# Lab notebook: H: and L: chain edits on an antibody Fv against a DUF695 domain-containing protein

The target was a DUF695 domain-containing protein from Hyphomicrobiales.

Target sequence: MRKHSYFASRFREGWPGLAEMEPYFLAPSGKRWFFETRNDSAGLTVEGVDGTGHFEPTDRRRIAIHLDMWGHPELGVQLTYRKKGGGHDETFYSTGDLSRLDEHVRSLHDTLLPVGLFISYEDAWKAVKEFIATNGERPKSIAWVEEEALPAGTFPAP

Starting antibody Fv, heavy chain (H:) and light chain (L:), each numbered sequentially: VH: QVQLVQSGSELKKPGASVRISCKASGYTFTASRMNWVRQAPGQGLEWMGWINRDTGETTYAQAFTGRFVFSLDTSVNTAYLQINSLEAGDTAVYYCARANPRIPRAFSYWGQGTLVTVSS VL: QSALTQPPSASGSPGQSVTISCTGTSSDVGNLYFLSWYQQHPGSAPKLIIYEVMKWQSGVPDRFSGSKSGNTASLTVSGLQAEDEADYYCSSEIEALVYVFGGGTKLTVL

In silico complex, binder last:
Amino acid sequence: MRKHSYFASRFREGWPGLAEMEPYFLAPSGKRWFFETRNDSAGLTVEGVDGTGHFEPTDRRRIAIHLDMWGHPELGVQLTYRKKGGGHDETFYSTGDLSRLDEHVRSLHDTLLPVGLFISYEDAWKAVKEFIATNGERPKSIAWVEEEALPAGTFPAP
Amino acid sequence: QVQLVQSGSELKKPGASVRISCKASGYTFTASRMNWVRQAPGQGLEWMGWINRDTGETTYAQAFTGRFVFSLDTSVNTAYLQINSLEAGDTAVYYCARANPRIPRAFSYWGQGTLVTVSS
Amino acid sequence: QSALTQPPSASGSPGQSVTISCTGTSSDVGNLYFLSWYQQHPGSAPKLIIYEVMKWQSGVPDRFSGSKSGNTASLTVSGLQAEDEADYYCSSEIEALVYVFGGGTKLTVL
């Protein structure tokens, strides 16, 4: 298994320690997610899971998992769990208030993010800790919705 | 269908100026930034910077500060690249490019390119 | 000098696999997390084929694949075909909304 991360505008091999990540989620309001650092996203990746680590990095049978995160100063965090390779092509989103899937906020990169997929910072932190403790399993501490189950128009066309 | 259509090729003398247009068409764009990319003959791609359609804000890569000017005419959904005081080294194909907001860190849409030739 | 280094050329015979590398030249280019690959045929604009290291654009054949190890990203073209002969560029966001391209690799199908 190989792990990579993007946190605090830093790319690195491996995942950060919990103490390093904690301020993203638990610092006082206005200090979370470092929006003053010109970035509103973070992510954890792991490759070669489920016994596929012996395949070459470019082999499509090698399974990779991404936990991508978009922070918002008021709404919390949208989590996206993706598993790809070895016949997998799965995308799941954190589930907040599904009555608000037609409301959107705009990321730094102009991505329209459904408000209904944001969860609290505290719930996102629990999920991230679980993801780390399980080496990339989809966290069970929060609700998820599969991409294919979302209503048409949840992610507006460009 | 999103399309970026650029103005035709230009032949210029050193010291002249040129203005390249890039007209966007299709459905409503949500991505706000138009990027410009240079490719000198036989050379690679070089990111020049962007202009934000919504705010007019610009960012230029270090090599492109000074003589290169991005501008907009939002009434005709068109971005412009102006190159002042042309030099022989400005001979290149110039592309406009945009992200798809669903793929926000890559350029999904490209103009066809505009060849600018600067010769004495 | 580009912050992303590619070999200037690569070649393979039809049906073989070819791997093109893209290496960050400093620790600050660890932004390979958001690395993309573009294909450019002569006389045409670049076309996005791979984004975020290993995700491919709609309509791209699945014989194209991407990976990353340390400071090196790789594009692999398996089952090589004549139409794969093109120039290939990696690109990365090195800061939010700031981009760089690799020097490009000319892929020849023998």

Nothing here was tested at the bench: the structures and every effect on binding are a model's predictions.

## Trial 1: H:N100D / L:A96F

H:N100D, in CDR-H3, and L:A96F, in CDR-L3, were predicted to leave the antibody a stronger binder than the starting design. Both edits were carried forward, making this design the incumbent. H:Asp100 only grazed target Pro158, just as H:Asn100 had. L:Ala96 had made slight contact with target Arg38 and Leu108, whereas L:Phe96 packed against target Asn39, Leu108 and His109. The larger aromatic surface probably helped, although the two edits were not separated.

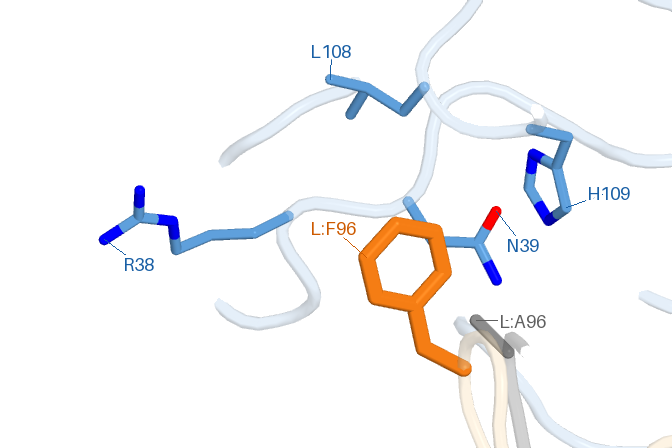
Close-up of L:A96F, with the old side chain gray, the new one orange and target residues Arg38, Asn39, Leu108 and His109 blue. These views use one predicted model apiece and draw its polar contacts as dashes; some don't hold up in repeat predictions, and the text doesn't count them.

## Trial 2: H:P104F / L:Y33F

Once H:P104F (CDR-H3) and L:Y33F (CDR-L1) were made, the design was expected to grip the target more loosely than the incumbent, which stayed in place. H:Phe104 kept the packing on target Trp70 but exchanged Thr111 for His109. L:Phe33 held all of L:Tyr33's packing, on target Ser5, Tyr6, Phe11, Gly43 and Thr45, and added His4. Packing therefore does not explain the decline. Losing the tyrosine's polar hydroxyl may have contributed.

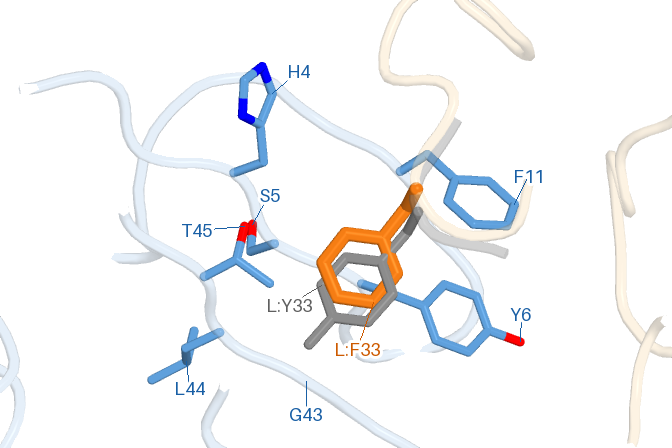
Close-up of L:Y33F, with target residues His4, Ser5, Tyr6, Phe11, Gly43, Leu44 and Thr45.

## Trial 3: L:S27I / L:D28P

The L:S27I / L:D28P variant, with both edits in CDR-L1, was set against the incumbent, and its predicted binding was inferior. Neither edit was kept. L:Ser27 and L:Asp28 had made no lasting contact with the target. L:Ile27 made none either, and L:Pro28 only brushed target Phe11. Nearby, L:Tyr33 lost its packing on target Ser5. One possible reason is that proline, being rigid, disturbed the loop, but the contacts alone do not settle it.

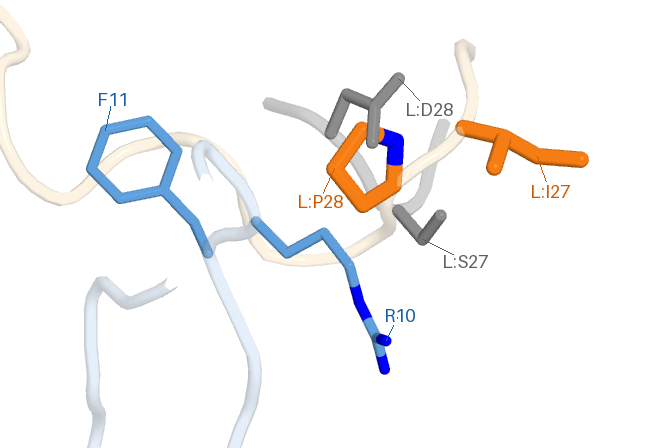
Close-up of L:S27I and L:D28P, with target residues Arg10 and Phe11.

## Trial 4: H:S32Y / L:K55F

H:S32Y (CDR-H1) and L:K55F (CDR-L2) were predicted to leave the design a far stronger binder than the incumbent, and both were carried forward. H:Ser32 had lightly touched target Asp110; H:Tyr32 did the same and also reached Arg106. The clearer change was in the light chain. L:Lys55 had sat at the edge of target Lys84, while L:Phe55 packed against target His66 and Arg82. Replacing a positive charge with an aromatic ring beside a basic patch is a plausible source of the gain, though H:S32Y may have shared in it.

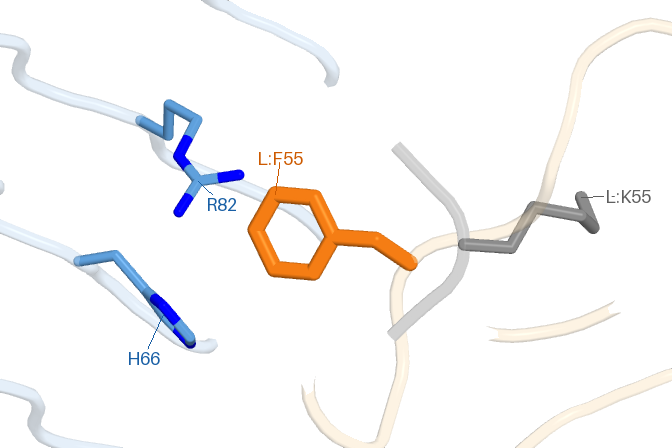
Close-up of L:K55F, with target residues His66 and Arg82.

## Trial 5: H:R105H / L:Q57A

Once H:R105H (CDR-H3) and L:Q57A (CDR-L2) were made, the design was expected to grip the target more tightly than the incumbent. Both edits were carried forward. H:Arg105 had hydrogen-bonded to target Ser41 and His109 while stacking on His109; H:His105 kept only the packing. Position L:57 had no lasting contact before or after. Elsewhere, L:Ser67 gained a hydrogen bond to the backbone of target Pro57, but H:Glu57 lost its salt bridge with target Arg38. These contacts do not clearly account for the improvement.

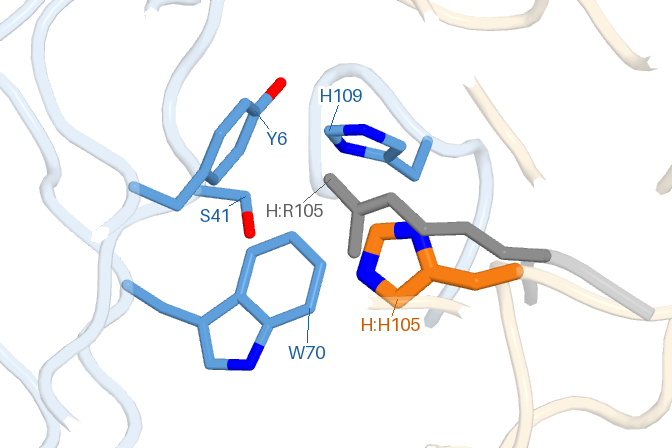
Close-up of H:R105H, with target residues Tyr6, Ser41, Trp70 and His109.

## Trial 6: H:R102Y / L:E93Q

The H:R102Y / L:E93Q variant, with one edit in each CDR3, was set against the incumbent, and its predicted binding was indistinguishable. The incumbent stayed. H:Arg102 had hydrogen-bonded to target Tyr93, formed a salt bridge with Glu147 and packed on Phe155. H:Tyr102 instead packed against target Leu112, Phe155 and Pro156 and hydrogen-bonded to the backbone of Pro156. Aromatic packing may have offset the lost charge pairing. L:Gln93, like L:Glu93, stayed at the margin, near target Phe11 and His109.

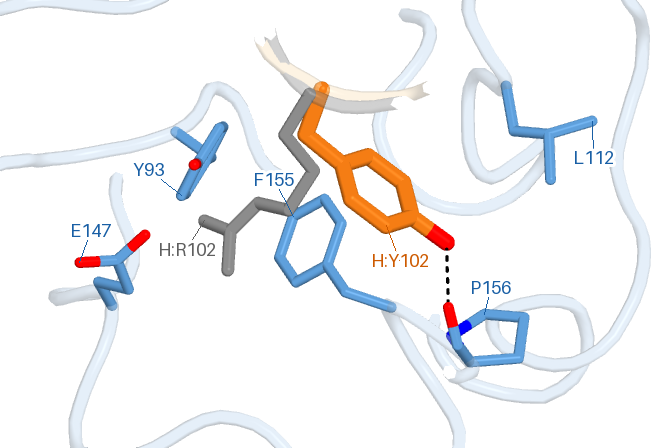
Close-up of H:R102Y, with target residues Tyr93, Leu112, Glu147, Phe155 and Pro156.

## Trial 7: H:A31V / L:F34H

H:A31V (CDR-H1) and L:F34H (CDR-L1) were predicted to leave the design a far weaker binder than the incumbent, so neither was kept. H:Val31 gained contacts: a backbone hydrogen bond to target Arg106 and packing on Leu112. L:Phe34 had packed against target Tyr6 and Phe11, but L:His34 held only Phe11. L:Glu52 also lost its salt bridge with target Arg82. The more polar histidine probably suited this aromatic pocket less well, though the edits were not tested apart.

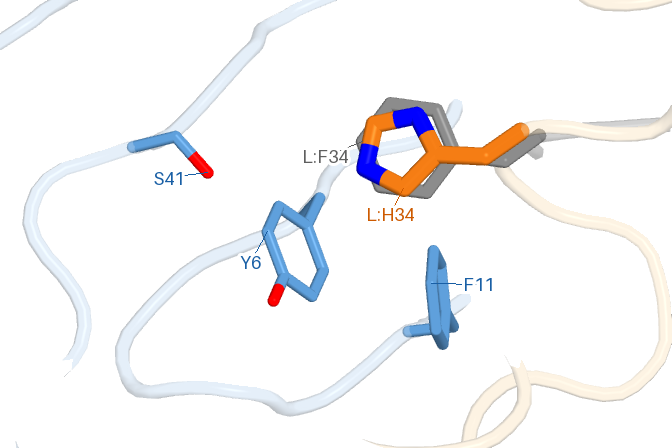
Close-up of L:F34H, with target residues Tyr6, Phe11 and Ser41.

## Trial 8: L:Y33W / L:E93D

Once L:Y33W (CDR-L1) and L:E93D (CDR-L3) were made, the design was expected to grip the target far more loosely than the incumbent, which remained. L:Trp33 kept the packing of L:Tyr33 and added target Leu44, but the tyrosine's hydrogen bonds to the backbones of Gly43 and Leu44 disappeared. L:Asp93 lost the slight contacts L:Glu93 had made with target Phe11 and His109. The missing hydrogen bonds at position 33 are a likely part of the cause.

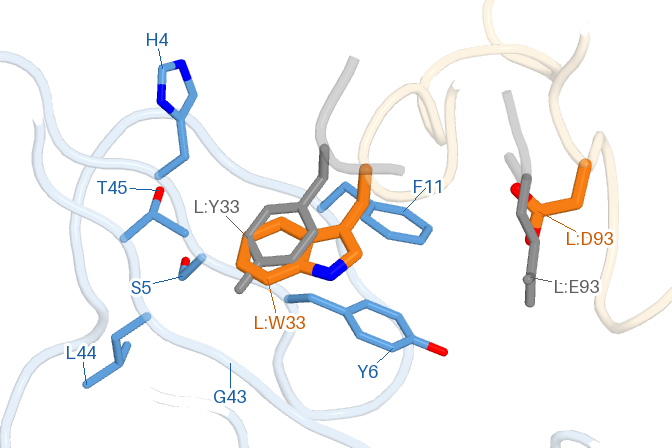
Close-up of L:Y33W and L:E93D, with target residues His4, Ser5, Tyr6, Phe11, Gly43, Leu44 and Thr45.

## Trial 9: H:R53L / H:H105R

The H:R53L / H:H105R variant, edited in CDR-H2 and CDR-H3, was set against the incumbent, and its predicted binding was indistinguishable. The incumbent stayed. Position H:53 made no lasting contact as arginine or as leucine. H:Arg105 recovered the hydrogen bonds to target Ser41 and His109 and still packed on His109. Those extra polar contacts brought no visible benefit, which suggests that either side chain can serve there.

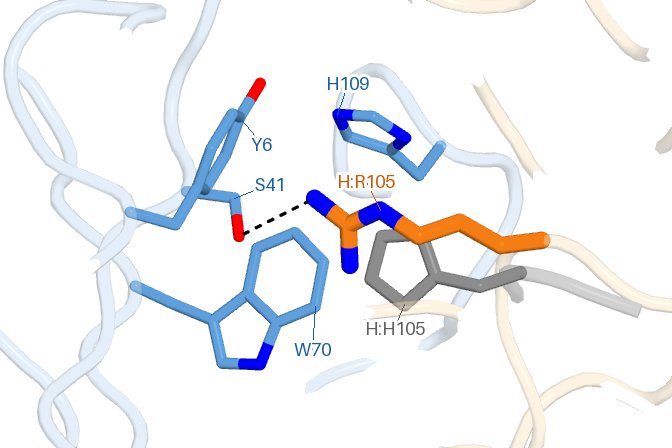
Close-up of H:H105R, with target residues Tyr6, Ser41, Trp70 and His109.

## Trial 10: H:R98Y / L:G30K

H:R98Y (CDR-H3) and L:G30K (CDR-L1) were predicted to leave the design a weaker binder than the incumbent, and neither was kept. H:Arg98 had hydrogen-bonded to the backbone of target Pro158; H:Tyr98 made no lasting contact. L:Gly30 had skimmed target Phe11, and L:Lys30 lost even that. H:Arg102 also lost its hydrogen bond to target Tyr93. The loss of arginine's polar anchor is a reasonable explanation, with L:G30K as a possible contributor.

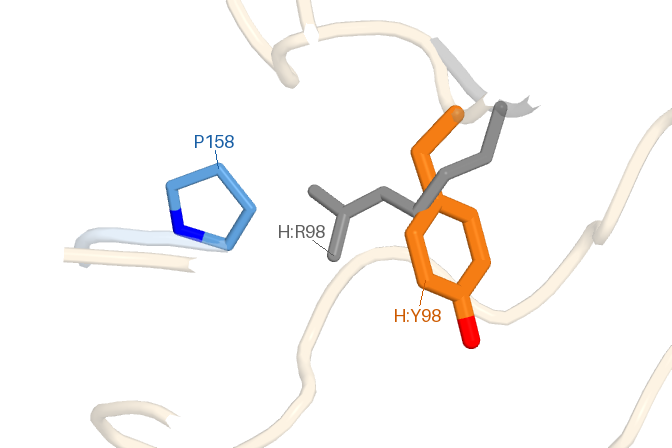
Close-up of H:R98Y, with target residue Pro158.

## Trial 11: H:D100H / H:Y109M

Once H:D100H and H:Y109M, both in CDR-H3, were made, the design was expected to grip the target about as tightly as the incumbent, which was retained. H:His100 still grazed target Pro158 but no longer touched Thr111. H:Tyr109 had packed on Pro158, whereas H:Met109 made no lasting contact. H:Arg102's hydrogen bond to target Tyr93 and H:His105's packing on His109 were also lost. The contacts do not show what compensated.

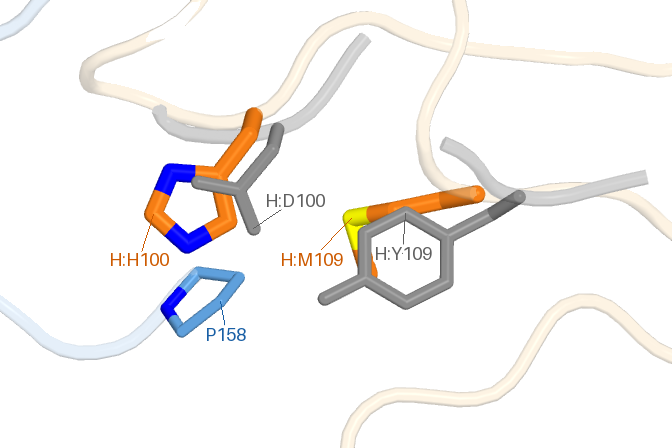
Close-up of H:D100H and H:Y109M, with target residue Pro158.

## Trial 12: L:G30Q / L:E93F

The L:G30Q / L:E93F variant, edited in CDR-L1 and CDR-L3, was set against the incumbent, and its predicted binding was inferior. The incumbent stayed. Both new side chains gained contact: L:Gln30 packed on target Phe11 and L:Phe93 on His109. Meanwhile, L:Phe96 lost its packing on target Asn39, and H:His105 exchanged packing on His109 for a hydrogen bond. The added bulk may have disturbed its neighbours.

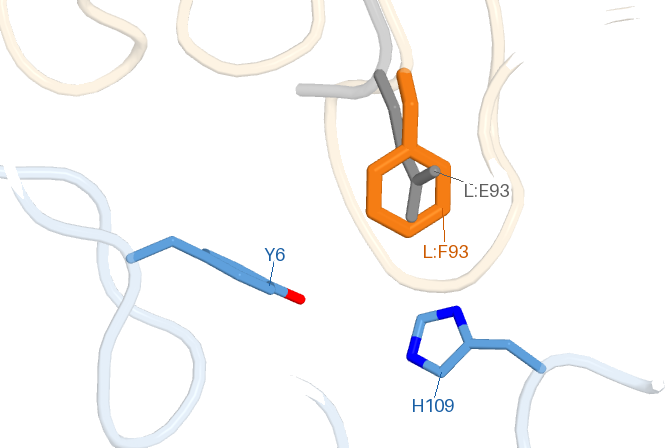
Close-up of L:E93F, with target residues Tyr6 and His109.

## Trial 13: H:Y32L / L:F55E

H:Y32L (CDR-H1) and L:F55E (CDR-L2) were predicted to leave the design a far weaker binder than the incumbent, so neither was kept. H:Leu32 packed on target Arg106 and Asp110 and made a backbone hydrogen bond to Asp110, more than H:Tyr32's light touches. L:Phe55 had packed against target His66, Arg82 and Lys84; L:Glu55 replaced this with salt bridges to Arg82 and Lys84. Charge pairing apparently did not make up for the lost aromatic surface, though H:Y32L may have added to the damage.

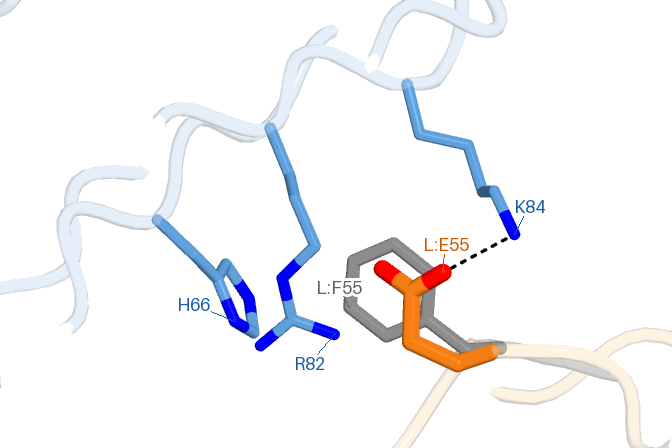
Close-up of L:F55E, with target residues His66, Arg82 and Lys84.

## Trial 14: L:G30T / L:W56P

Once L:G30T (CDR-L1) and L:W56P (CDR-L2) were made, the design was expected to grip the target about as tightly as the incumbent, which stayed. L:Thr30 lost L:Gly30's faint contact with target Phe11. L:Trp56 had packed on target Lys84, while L:Pro56 scarcely reached it. L:Asn31 gained a hydrogen bond to the backbone of target Arg12, which may have offset the loss.

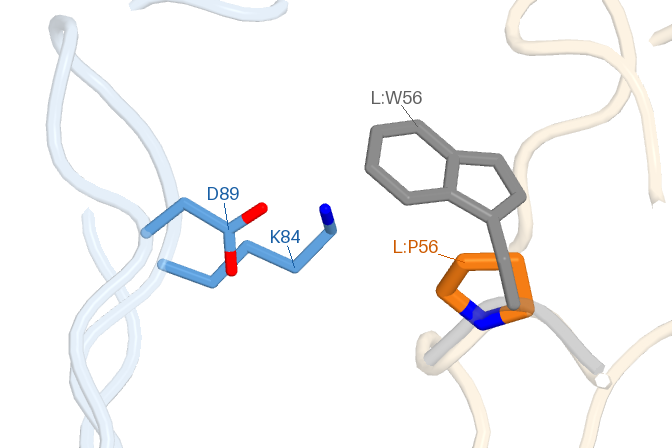
Close-up of L:W56P, with target residues Lys84 and Asp89.

## Trial 15: L:F34L / L:E52P

The L:F34L / L:E52P variant, edited in CDR-L1 and CDR-L2, was set against the incumbent, and its predicted binding was far inferior. Neither edit was kept. L:Leu34 packed on target Tyr6 but lost Phe11. L:Pro52 lost L:Glu52's salt bridge with target Arg82, along with its unfavorable closeness to Asp68. The modelled pose also shifted, and L:Tyr33 lost its hydrogen bonds to the backbones of Gly43 and Leu44. Losing both an aromatic ring and a charge pair probably hurt, but their shares are unknown.

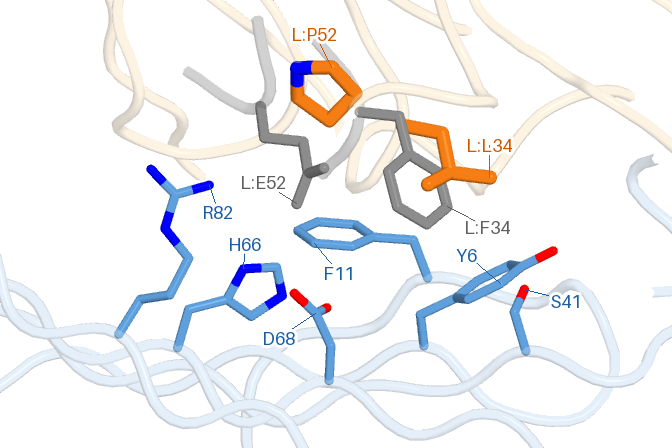
Close-up of L:F34L and L:E52P, with target residues Tyr6, Phe11, Ser41, His66, Asp68 and Arg82.

## Final design

The best design overall was the one from trial 5, carrying H:S32Y, H:N100D, H:R105H, L:K55F, L:Q57A and L:A96F. It was predicted to bind far better than the starting design, with a confidently modelled interface.

Final sequence: VH: QVQLVQSGSELKKPGASVRISCKASGYTFTAYRMNWVRQAPGQGLEWMGWINRDTGETTYAQAFTGRFVFSLDTSVNTAYLQINSLEAGDTAVYYCARADPRIPHAFSYWGQGTLVTVSS VL: QSALTQPPSASGSPGQSVTISCTGTSSDVGNLYFLSWYQQHPGSAPKLIIYEVMFWASGVPDRFSGSKSGNTASLTVSGLQAEDEADYYCSSEIEFLVYVFGGGTKLTVL

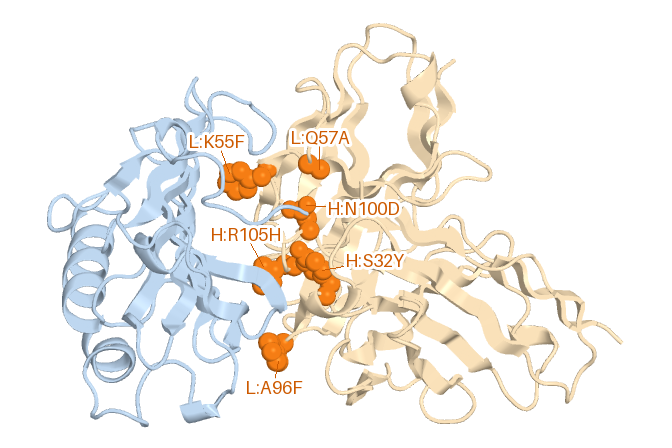
The whole final complex, with the target pale blue, the binder pale orange and the side chains that differ from the start shown as orange spheres.

## What this target wants from a binder

The predictions favor a light chain that offers aromatic surface with some well-placed polar groups. At L:33, tyrosine suits target Tyr6, Phe11 and the Gly43–Thr45 strand; phenylalanine and tryptophan both came with losses despite good packing. At L:34, phenylalanine is favored against Tyr6 and Phe11, since designs with histidine or leucine fell far behind. At L:55, phenylalanine is favored over lysine or glutamate beside His66, Arg82 and Lys84. L:Phe96 appears useful near Asn39, Leu108 and His109. L:Glu52 is worth keeping for Arg82. Every one of these edits had a partner, so the individual contributions remain uncertain.

On the heavy chain, H:Arg33 pairs with target Asp110 and H:Asp54 with Arg106; neither was varied. H:Arg98 is best kept for the backbone of Pro158. H:102 seems to accept arginine or tyrosine, and H:105 histidine or arginine.

The predictions advise against placing positive charge near Arg82 and Lys84, trading aromatic packing for charge at L:55, or introducing proline at L:28 or L:52. They also caution that added contacts, as at L:30 and L:93, do not guarantee a better design.